Designing a binder against an archaeal HTH bat-type domain

The target is an HTH bat-type domain-containing protein from Archaea, and the sequence used may be only one domain of it. The binder is a minibinder of 67 residues. Every structure and every outcome below is computed; nothing here has been tested at the bench, so whether any of these designs really binds is unknown.

Target sequence: MHEVDGTTMRSATLLLRIPGNWIGELSAKCNASVRVLKCVPSNHTTGRSLLRIELPDNMAGHLLADQIKELGPDCHIDLTTIGPGKHVASVTNNACLICNALNEANCFLDSATSQPDGRVNWCVIAPRTNNISALVDRLKELGCEVEITSLRDQEDDGPLTFHQEKVLRTAYDMGYYDIPRTINLGDLSDKLGIARSTLNVILRRAEKRLVGQHIGRP
Starting binder sequence: RDEEIAELRAQLDRLDDGELRRRHGAPDFDPPLGRRHARLALEIAAQTANDRERREILALVDEIISP

The predicted pose of the binder on its target:
Amino acid sequence: MHEVDGTTMRSATLLLRIPGNWIGELSAKCNASVRVLKCVPSNHTTGRSLLRIELPDNMAGHLLADQIKELGPDCHIDLTTIGPGKHVASVTNNACLICNALNEANCFLDSATSQPDGRVNWCVIAPRTNNISALVDRLKELGCEVEITSLRDQEDDGPLTFHQEKVLRTAYDMGYYDIPRTINLGDLSDKLGIARSTLNVILRRAEKRLVGQHIGRP
Amino acid sequence: RDEEIAELRAQLDRLDDGELRRRHGAPDFDPPLGRRHARLALEIAAQTANDRERREILALVDEIISP
Repeated sequence: MHEVDGTTMRSATLLLRIPGNWIGELSAKCNASVRVLKCVPSNHTTGRSLLRIELPDNMAGHLLADQIKELGPDCHIDLTTIGPGKHVASVTNNACLICNALNEANCFLDSATSQPDGRVNWCVIAPRTNNISALVDRLKELGCEVEITSLRDQEDDGPLTFHQEKVLRTAYDMGYYDIPRTINLGDLSDKLGIARSTLNVILRRAEKRLVGQHIGRP
Repeated sequence: RDEEIAELRAQLDRLDDGELRRRHGAPDFDPPLGRRHARLALEIAAQTANDRERREILALVDEIISP
């Protein structure tokens, strides 16, 4: 189990308050949920980020764009609405202090989600724990308030074991998670050739792992 | 090599702006910009090793082309 620990990545959940961060301020101002999906380096010292923005209101895209403009972000933002209260944004910036801090510490941002109080929840992956410590120190030097809320091994890089993944995929494809459900546990257990009680445990363990990773909990 | 990414890219390339606009109910949806965002998402997914993270990014592509 621990024989490959030399290749195990570390995962940390950080709760940050970043001074002047438009994402946190937008979340607080508009009751928006902003999720940074990923950053991609460009040809120069710039980076592009892809964001999902969801609001409880069906705010029109031009009104959302106006709200973002009022916050005065130091970057170029392209926004499009893809459904009621659902928006996609791409962000292009010249010198992202966040990206620089992550790169300097050899840390990778797995996810970032805004909170209503203006803080941002980060899931960070790094080769070693001292990379995460260096990141926290750097973020504090930049004026951020930083709290480590969890730290764990990323030995489970996939959210599920191979067996759990196969069972979960079959359950999903057959409608076990549909609303309303189109297959019940009994019928699913018959199709998989697994005792009902065993199937229930496998599904609950898979669900717990996915939920835990989504909310940043061990 | 991701066959799903290639399939979504081909699907996106087959849809013209009129079809994209027809699929969306949002008055502010801008098909050229939506297409650009879908292409960026596909680029990111191709560079993403984590399966969960990749699926989340590809789900965004689905929302843009099949709302």

The site is mostly a strand surface on the target. Its middle is largely apolar, with Leu50, Leu79, Ile82, Val88 and Ala89. Around this lie basic residues (Arg35, Lys38, Arg48, Arg52) and two acids, Asp78 and Asp110. Gly61 and His62, in a helix, form one edge. The binder covers the strands with its helices 3 and 4, while the loop before helix 3 reaches towards Gly61. In the starting design, Glu43, Glu53, Glu56 and Glu63 pair with the target's basic residues, and Arg36 pairs with Asp78. This design is the first running best.

Problem: A variant carries three replacements, F29E, L33W and E63Q. In the running best, loop residue Phe29 rests against the target's Ile82, Leu33 at the start of helix 3 touches Asp78, Leu79 and Thr80, and Glu63 in helix 4 forms a salt bridge with Arg52. Does this trio confer improved recognition of the target?
Solution: No, recognition is predicted to worsen greatly, and the running best stays. The model finds no dependable placement for the variant, so no new contacts can be read. Putting a charge where Phe29 met an apolar residue may contribute, but the three replacements cannot be separated.

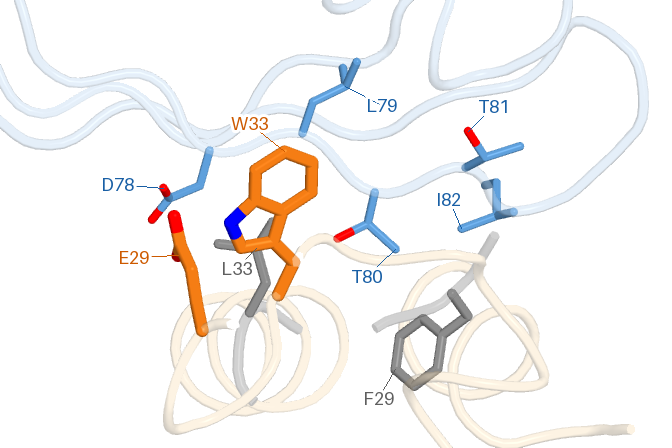
Close-up of L33W and F29E near the target's Asp78, Leu79, Thr80, Thr81 and Ile82, with the old side chains gray, the new ones orange and the target's residues blue. The close-ups each come from a single predicted structure, whose polar contacts are dashed; some don't hold up in repeat predictions, and the text doesn't count them.

Problem: F29Y is made alone, adding a hydroxyl to the ring that sits against the target's Ile82. Would one anticipate the F29Y variant to bind the target less well than the running best?
Solution: Yes, the variant is predicted to bind much less well, and the running best is kept. Again the predicted complex is too uncertain to show what Tyr29 touches. The added polar group probably suits this apolar contact poorly, though the contacts cannot confirm it.

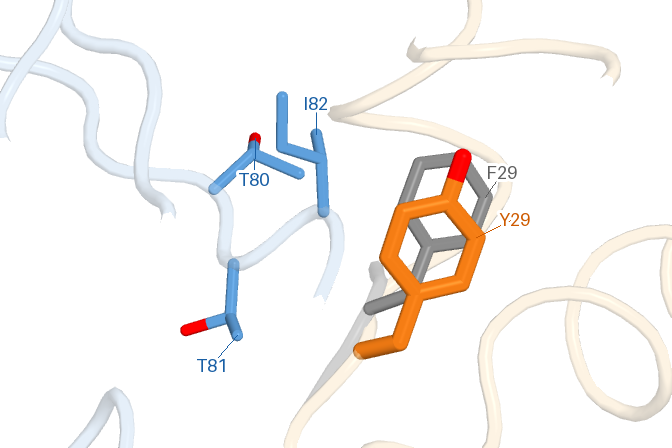
Close-up of F29Y near the target's Thr80, Thr81 and Ile82.

Problem: E63K reverses the charge at a helix 4 position whose glutamate forms a salt bridge with the target's Arg52. Claim: the E63K variant and the running best bind the target about equally. True or false?
Solution: True, about equally, by prediction; the running best is unchanged. Lys63 gives up the salt bridge and lies against Ile82 instead, while His24 and Phe29 lose their contacts with that residue. The lysine's long carbon chain may make up for the lost charge pair.

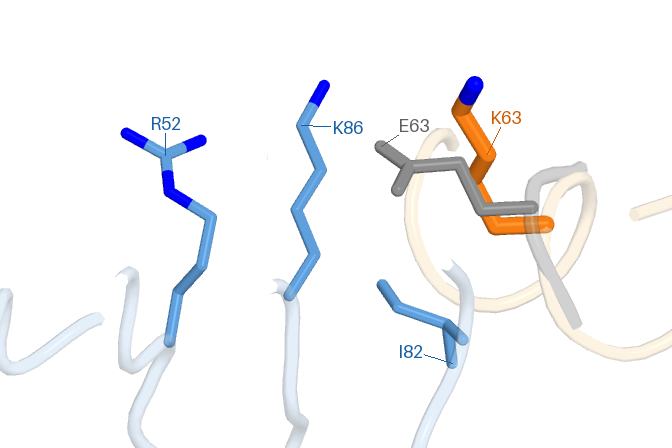
Close-up of E63K near the target's Arg52, Ile82 and Lys86.

Problem: L33A trims the leucine at the start of helix 3, which touches the target's Asp78, Leu79 and Thr80. Does L33A confer improved recognition of the target?
Solution: Yes, recognition is predicted to improve, and L33A is carried forward. Ala33 keeps only Thr80, but its backbone now hydrogen-bonds to that residue. Contacts of His37 with Ala89 and of Glu56 with Arg35 disappear, so a tally of contacts does not explain the gain. A smaller side chain may simply fit better here.

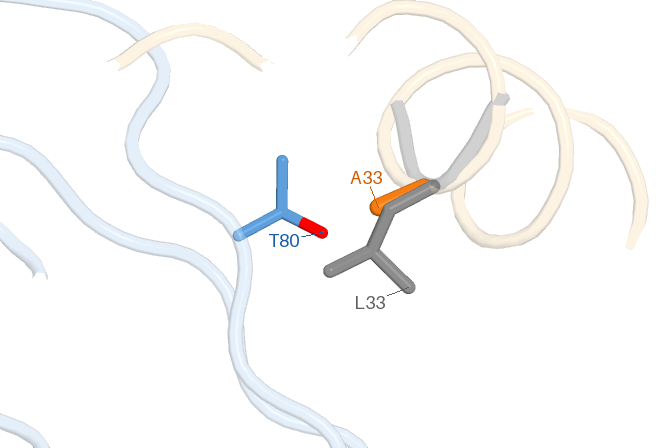
Close-up of L33A near the target's Thr80, with the old binder laid onto the new pose.

Problem: G34V puts a branched side chain on helix 3, where Gly34 makes only slight contact with the target's Thr80. Would one anticipate the G34V variant to bind the target less well than the running best?
Solution: Yes, the variant is predicted to bind less well, and the running best stays. Val34 does gain contact with Thr80 and Ile82, and Glu63 pairs with Lys86. Yet Asp28 loses Thr81, His37 loses Leu79 and Leu60 loses Leu50. The likely reason is that the extra bulk disturbs neighbouring contacts.

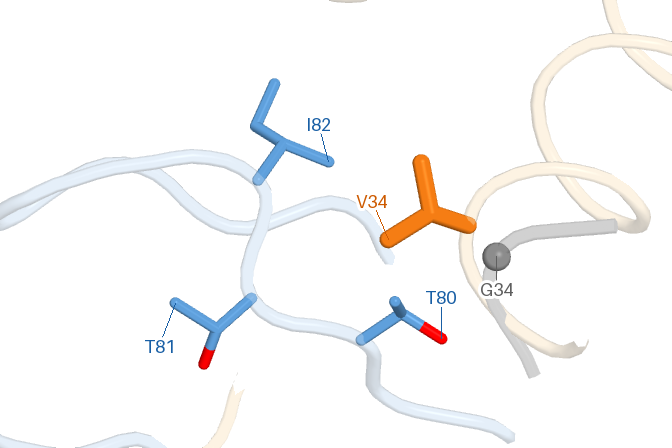
Close-up of G34V near the target's Thr80, Thr81 and Ile82.

Problem: H37A removes most of a side chain in helix 3. His37 hydrogen-bonds to the target's Thr80 and Ser90 and to the backbone of Asp78, and it also lies against Asp78, Leu79, Thr80 and Val88. Claim: the H37A variant and the running best bind the target about equally. True or false?
Solution: False; the variant is predicted to bind worse, and it is set aside. Ala37 only grazes Leu50 and Val88. It is probably too small to fill the space that the histidine occupied.

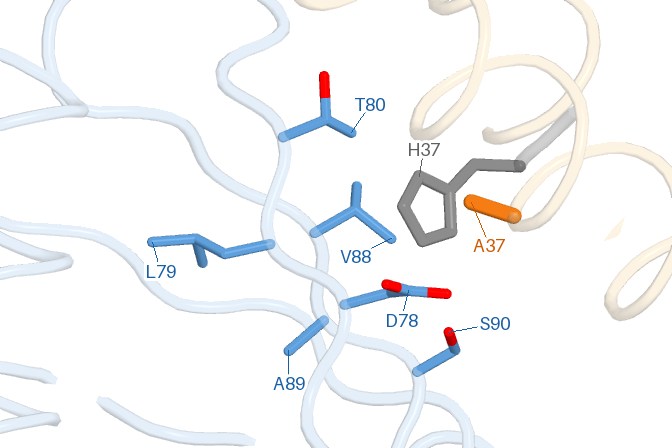
Close-up of H37A near the target's Asp78, Leu79, Thr80, Val88, Ala89 and Ser90.

Problem: H37F, at the same position, gives up the histidine's hydrogen bonds but keeps an aromatic ring. Does H37F confer improved recognition of the target?
Solution: No; recognition is predicted to be unaffected, and His37 remains in the running best. Phe37 sits against Leu50, Val88 and Ala89, and Leu40 and Ile57 gain contact with Leu50. These apolar contacts plausibly offset the missing hydrogen bonds.

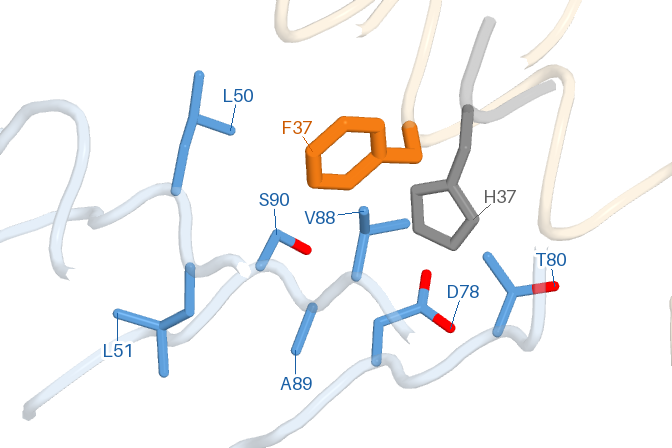
Close-up of H37F near the target's Leu50, Leu51, Asp78, Thr80, Val88, Ala89 and Ser90.

Problem: A variant combines R36N, I44M and E53W. Arg36 pairs with the target's Asp78, Ile44 touches Lys38, Val40 and Leu50, and Glu53 pairs with Lys38 while lying near the like-charged Asp110. Would one anticipate this variant to bind the target less well than the running best?
Solution: No, comparable binding is predicted, and the running best stays. Asn36 has no steady contact. Met44 keeps its neighbours and adds Arg48 and Ser49, while Trp53 reaches Phe108, Leu109 and Asp110. The new contacts may balance the two lost salt bridges, but the separate effects are hidden.

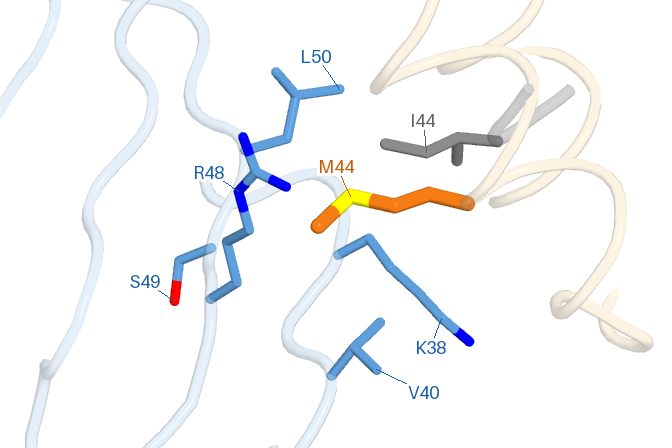
Close-up of I44M near the target's Lys38, Val40, Arg48, Ser49 and Leu50.

Problem: D28F, R36H and E53I are made together. Loop residue Asp28 hydrogen-bonds to the backbone of the target's Gly61 and touches Ala60 and Thr81; Arg36 and Glu53 pair with Asp78 and Lys38. Claim: this variant and the running best bind the target about equally. True or false?
Solution: False; the variant is predicted to bind far worse, and it is dropped. Phe28 still touches Ala60 and Thr81 but loses the hydrogen bond, and His36 and Ile53 make only marginal contact. The joint loss of polar and charged partners is a likely cause, with no single replacement to blame.

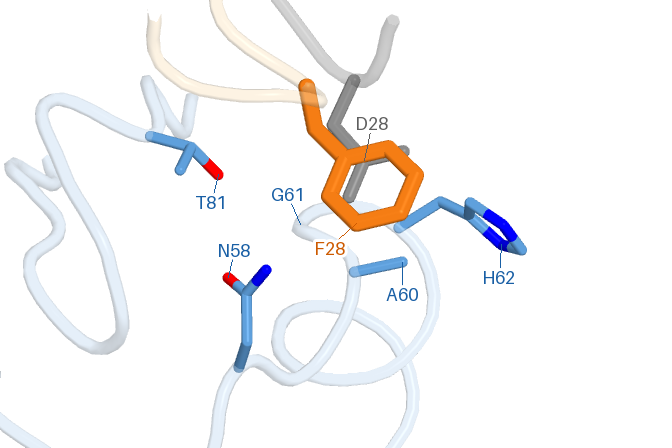
Close-up of D28F near the target's Asn58, Ala60, Gly61, His62 and Thr81.

Problem: H37F returns, now with E53Q and R55M. His37 and Glu53 have the contacts already described, and Arg55 in helix 4 has no steady contact with the target. Does this trio confer improved recognition of the target?
Solution: Yes, recognition is predicted to improve, and all three replacements are carried forward. The binder shifts on the target. Phe37 meets Leu50, Val88 and Ala89, Gln53 hydrogen-bonds to Lys38 and to the backbone of Leu109 and Asp110, and Met55 touches nothing steadily. Gln53 also removes a negative charge from beside Asp110, which may help. H37F alone made no difference, but the gain cannot be assigned to one partner.

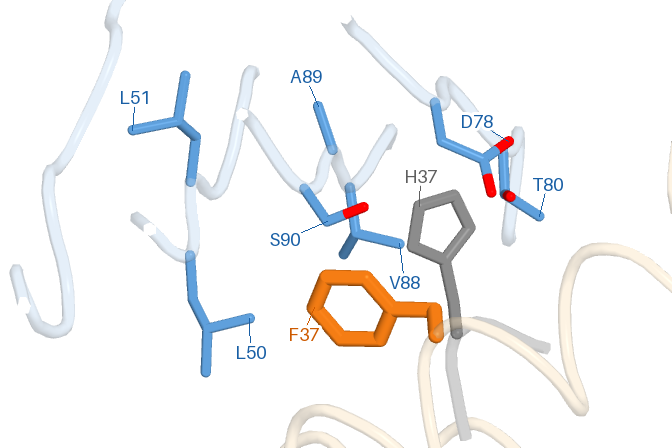
Close-up of H37F near the target's Leu50, Leu51, Asp78, Thr80, Val88, Ala89 and Ser90.

Problem: Q47M changes a helix 3 residue that has no steady contact with the target. Would one anticipate the Q47M variant to bind the target less well than the running best?
Solution: No, comparable binding is predicted, and Gln47 stays. Met47 makes no steady contact either, which fits the lack of effect.

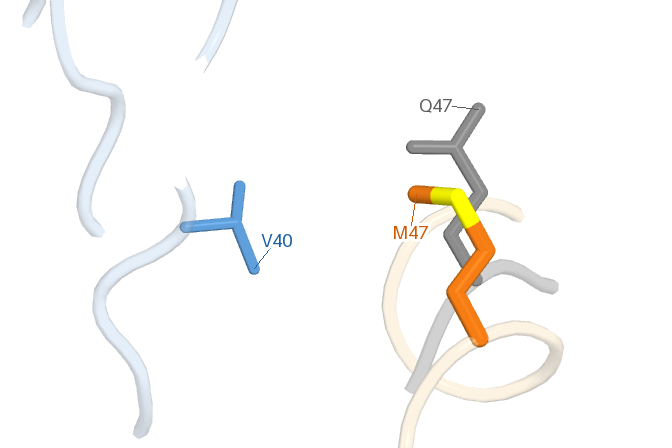
Close-up of Q47M near the target's Val40.

Problem: L60F enlarges a helix 4 side chain that rests against the target's Val88. Claim: the L60F variant and the running best bind the target about equally. True or false?
Solution: False; the variant is predicted to bind worse, and Leu60 is retained. The binder shifts, and Phe60 lies against Leu37 and Arg52 instead of Val88. The ring is probably too large for the leucine's place.

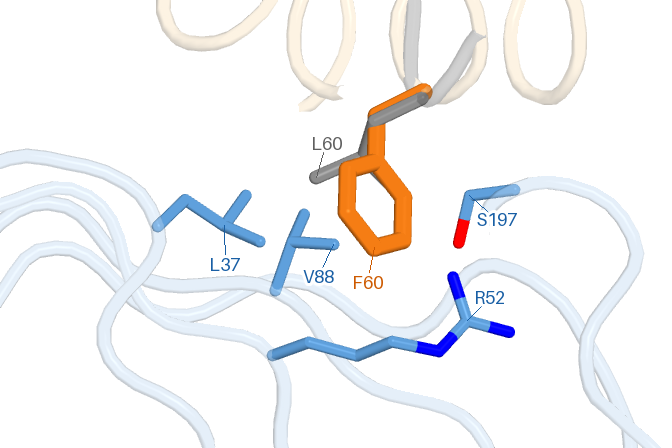
Close-up of L60F near the target's Leu37, Arg52, Val88 and Ser197, with the old binder laid onto the new pose.

Problem: H24Y, L40Q and Q53W are combined. His24 in helix 2 only grazes the target's Ile82, Leu40 touches Arg48 and Leu50, and Gln53 holds its hydrogen bonds to Lys38, Leu109 and Asp110. Does this trio confer improved recognition of the target?
Solution: No, recognition is predicted to worsen greatly, and the running best stands. Tyr24 settles against Ile82, Gln40 hydrogen-bonds to Ser90, and Trp53 touches Leu37 and Lys38, all in a shifted pose. Losing the hydrogen bonds of Gln53 and the apolar contact of Leu40 may outweigh these gains, but the shares are unknown.

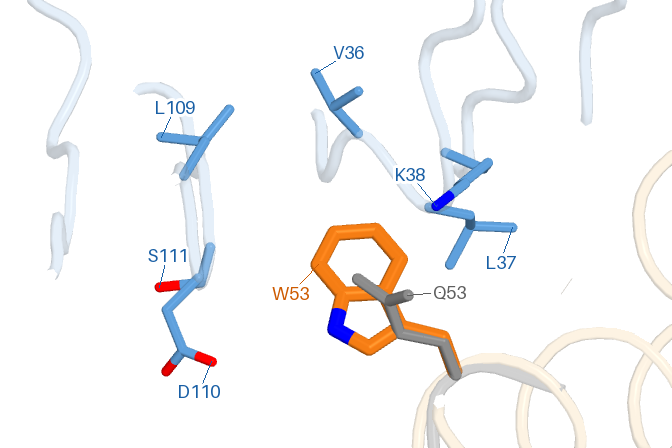
Close-up of Q53W near the target's Val36, Leu37, Lys38, Leu109, Asp110 and Ser111, with the old binder laid onto the new pose.

Problem: F37I exchanges the ring against the target's Leu50, Val88 and Ala89 for a smaller, branched apolar side chain. Would one anticipate the F37I variant to bind the target less well than the running best?
Solution: No; the variant is predicted to bind better, and F37I is carried forward. Ile37 keeps Val88 and Ala89 and trades Leu50 for Asp78 and Leu79. Nearby, the backbone of Asp30 hydrogen-bonds to Thr80, and Ala41 reaches Leu50, though Ala33 loses its contact with Thr80. An apolar side chain of middling size seems to suit this spot.

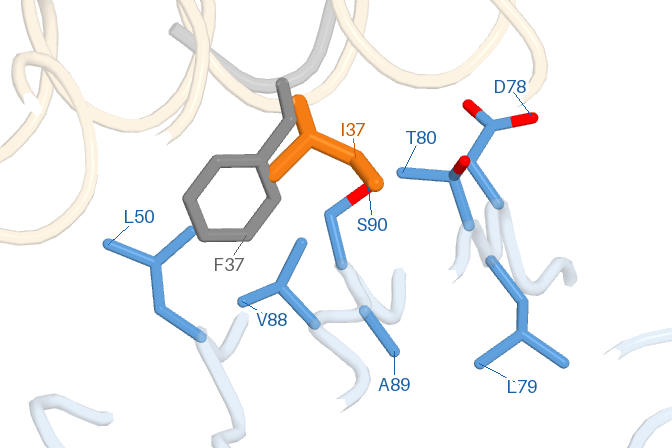
Close-up of F37I near the target's Leu50, Asp78, Leu79, Thr80, Val88, Ala89 and Ser90.

Problem: F29D places a negative charge in the loop where Phe29 now touches the target's Thr80 and Ile82. Claim: the F29D variant and the running best bind the target about equally. True or false?
Solution: False; the variant is predicted to bind worse, and Phe29 is kept. Asp29 has no steady contact, the binder shifts, and Asp28 loses Gly61 while Asp30 loses its hydrogen bond to Thr80. A small charged side chain is probably a poor substitute for an apolar ring beside Ile82.

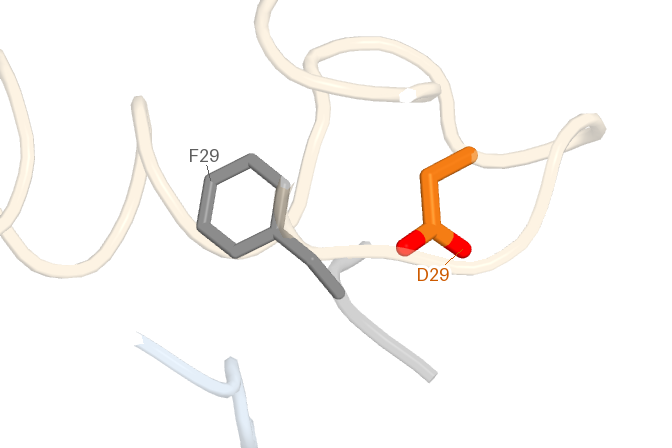
Close-up of F29D, with the old binder laid onto the new pose and no target residue close enough to be drawn.

The best design overall is therefore the F37I variant. It differs from the start by L33A, H37I, E53Q and R55M, and is predicted to be far better than the start.

Final binder sequence: RDEEIAELRAQLDRLDDGELRRRHGAPDFDPPAGRRIARLALEIAAQTANDRQRMEILALVDEIISP

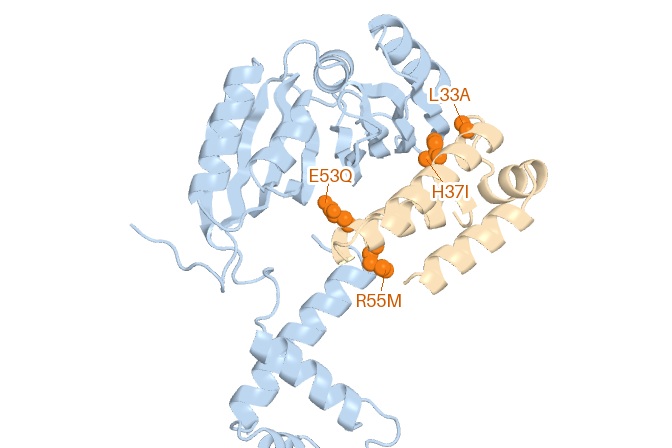
The whole final complex, with the target pale blue, the binder pale orange and the side chains that differ from the start shown as orange spheres.

What, then, does this target want from a binder? The predictions favor an apolar centre. Position 37 needs a side chain that fills space against Val88 and Ala89: isoleucine does best, phenylalanine serves, and alanine is too small. Position 29 favors phenylalanine beside Ile82; tyrosine and aspartate both lose, and glutamate fails as part of a group. Position 60 favors leucine over phenylalanine.

Small residues matter where helix 3 begins. Alanine is preferred to leucine at 33, and glycine to valine at 34, so added bulk is best avoided there.

Around the centre, polar and charged side chains should match their partners. Glutamine at 53 appears in a winning group and hydrogen-bonds to Lys38 and the backbone of Leu109, but its own share is unproven. Arg36 faces Asp78, Asp28 holds the backbone of Gly61, and Glu43 and Glu56 pair with Arg48 and Arg35. Keeping these is reasonable, though none has been varied alone, and one group that lost Arg36 came out even. The salt bridge from Glu63 to Arg52 looks less essential, since lysine there is predicted to do about as well. Position 47, which has no steady contact, tolerates methionine but offers little sign of gain.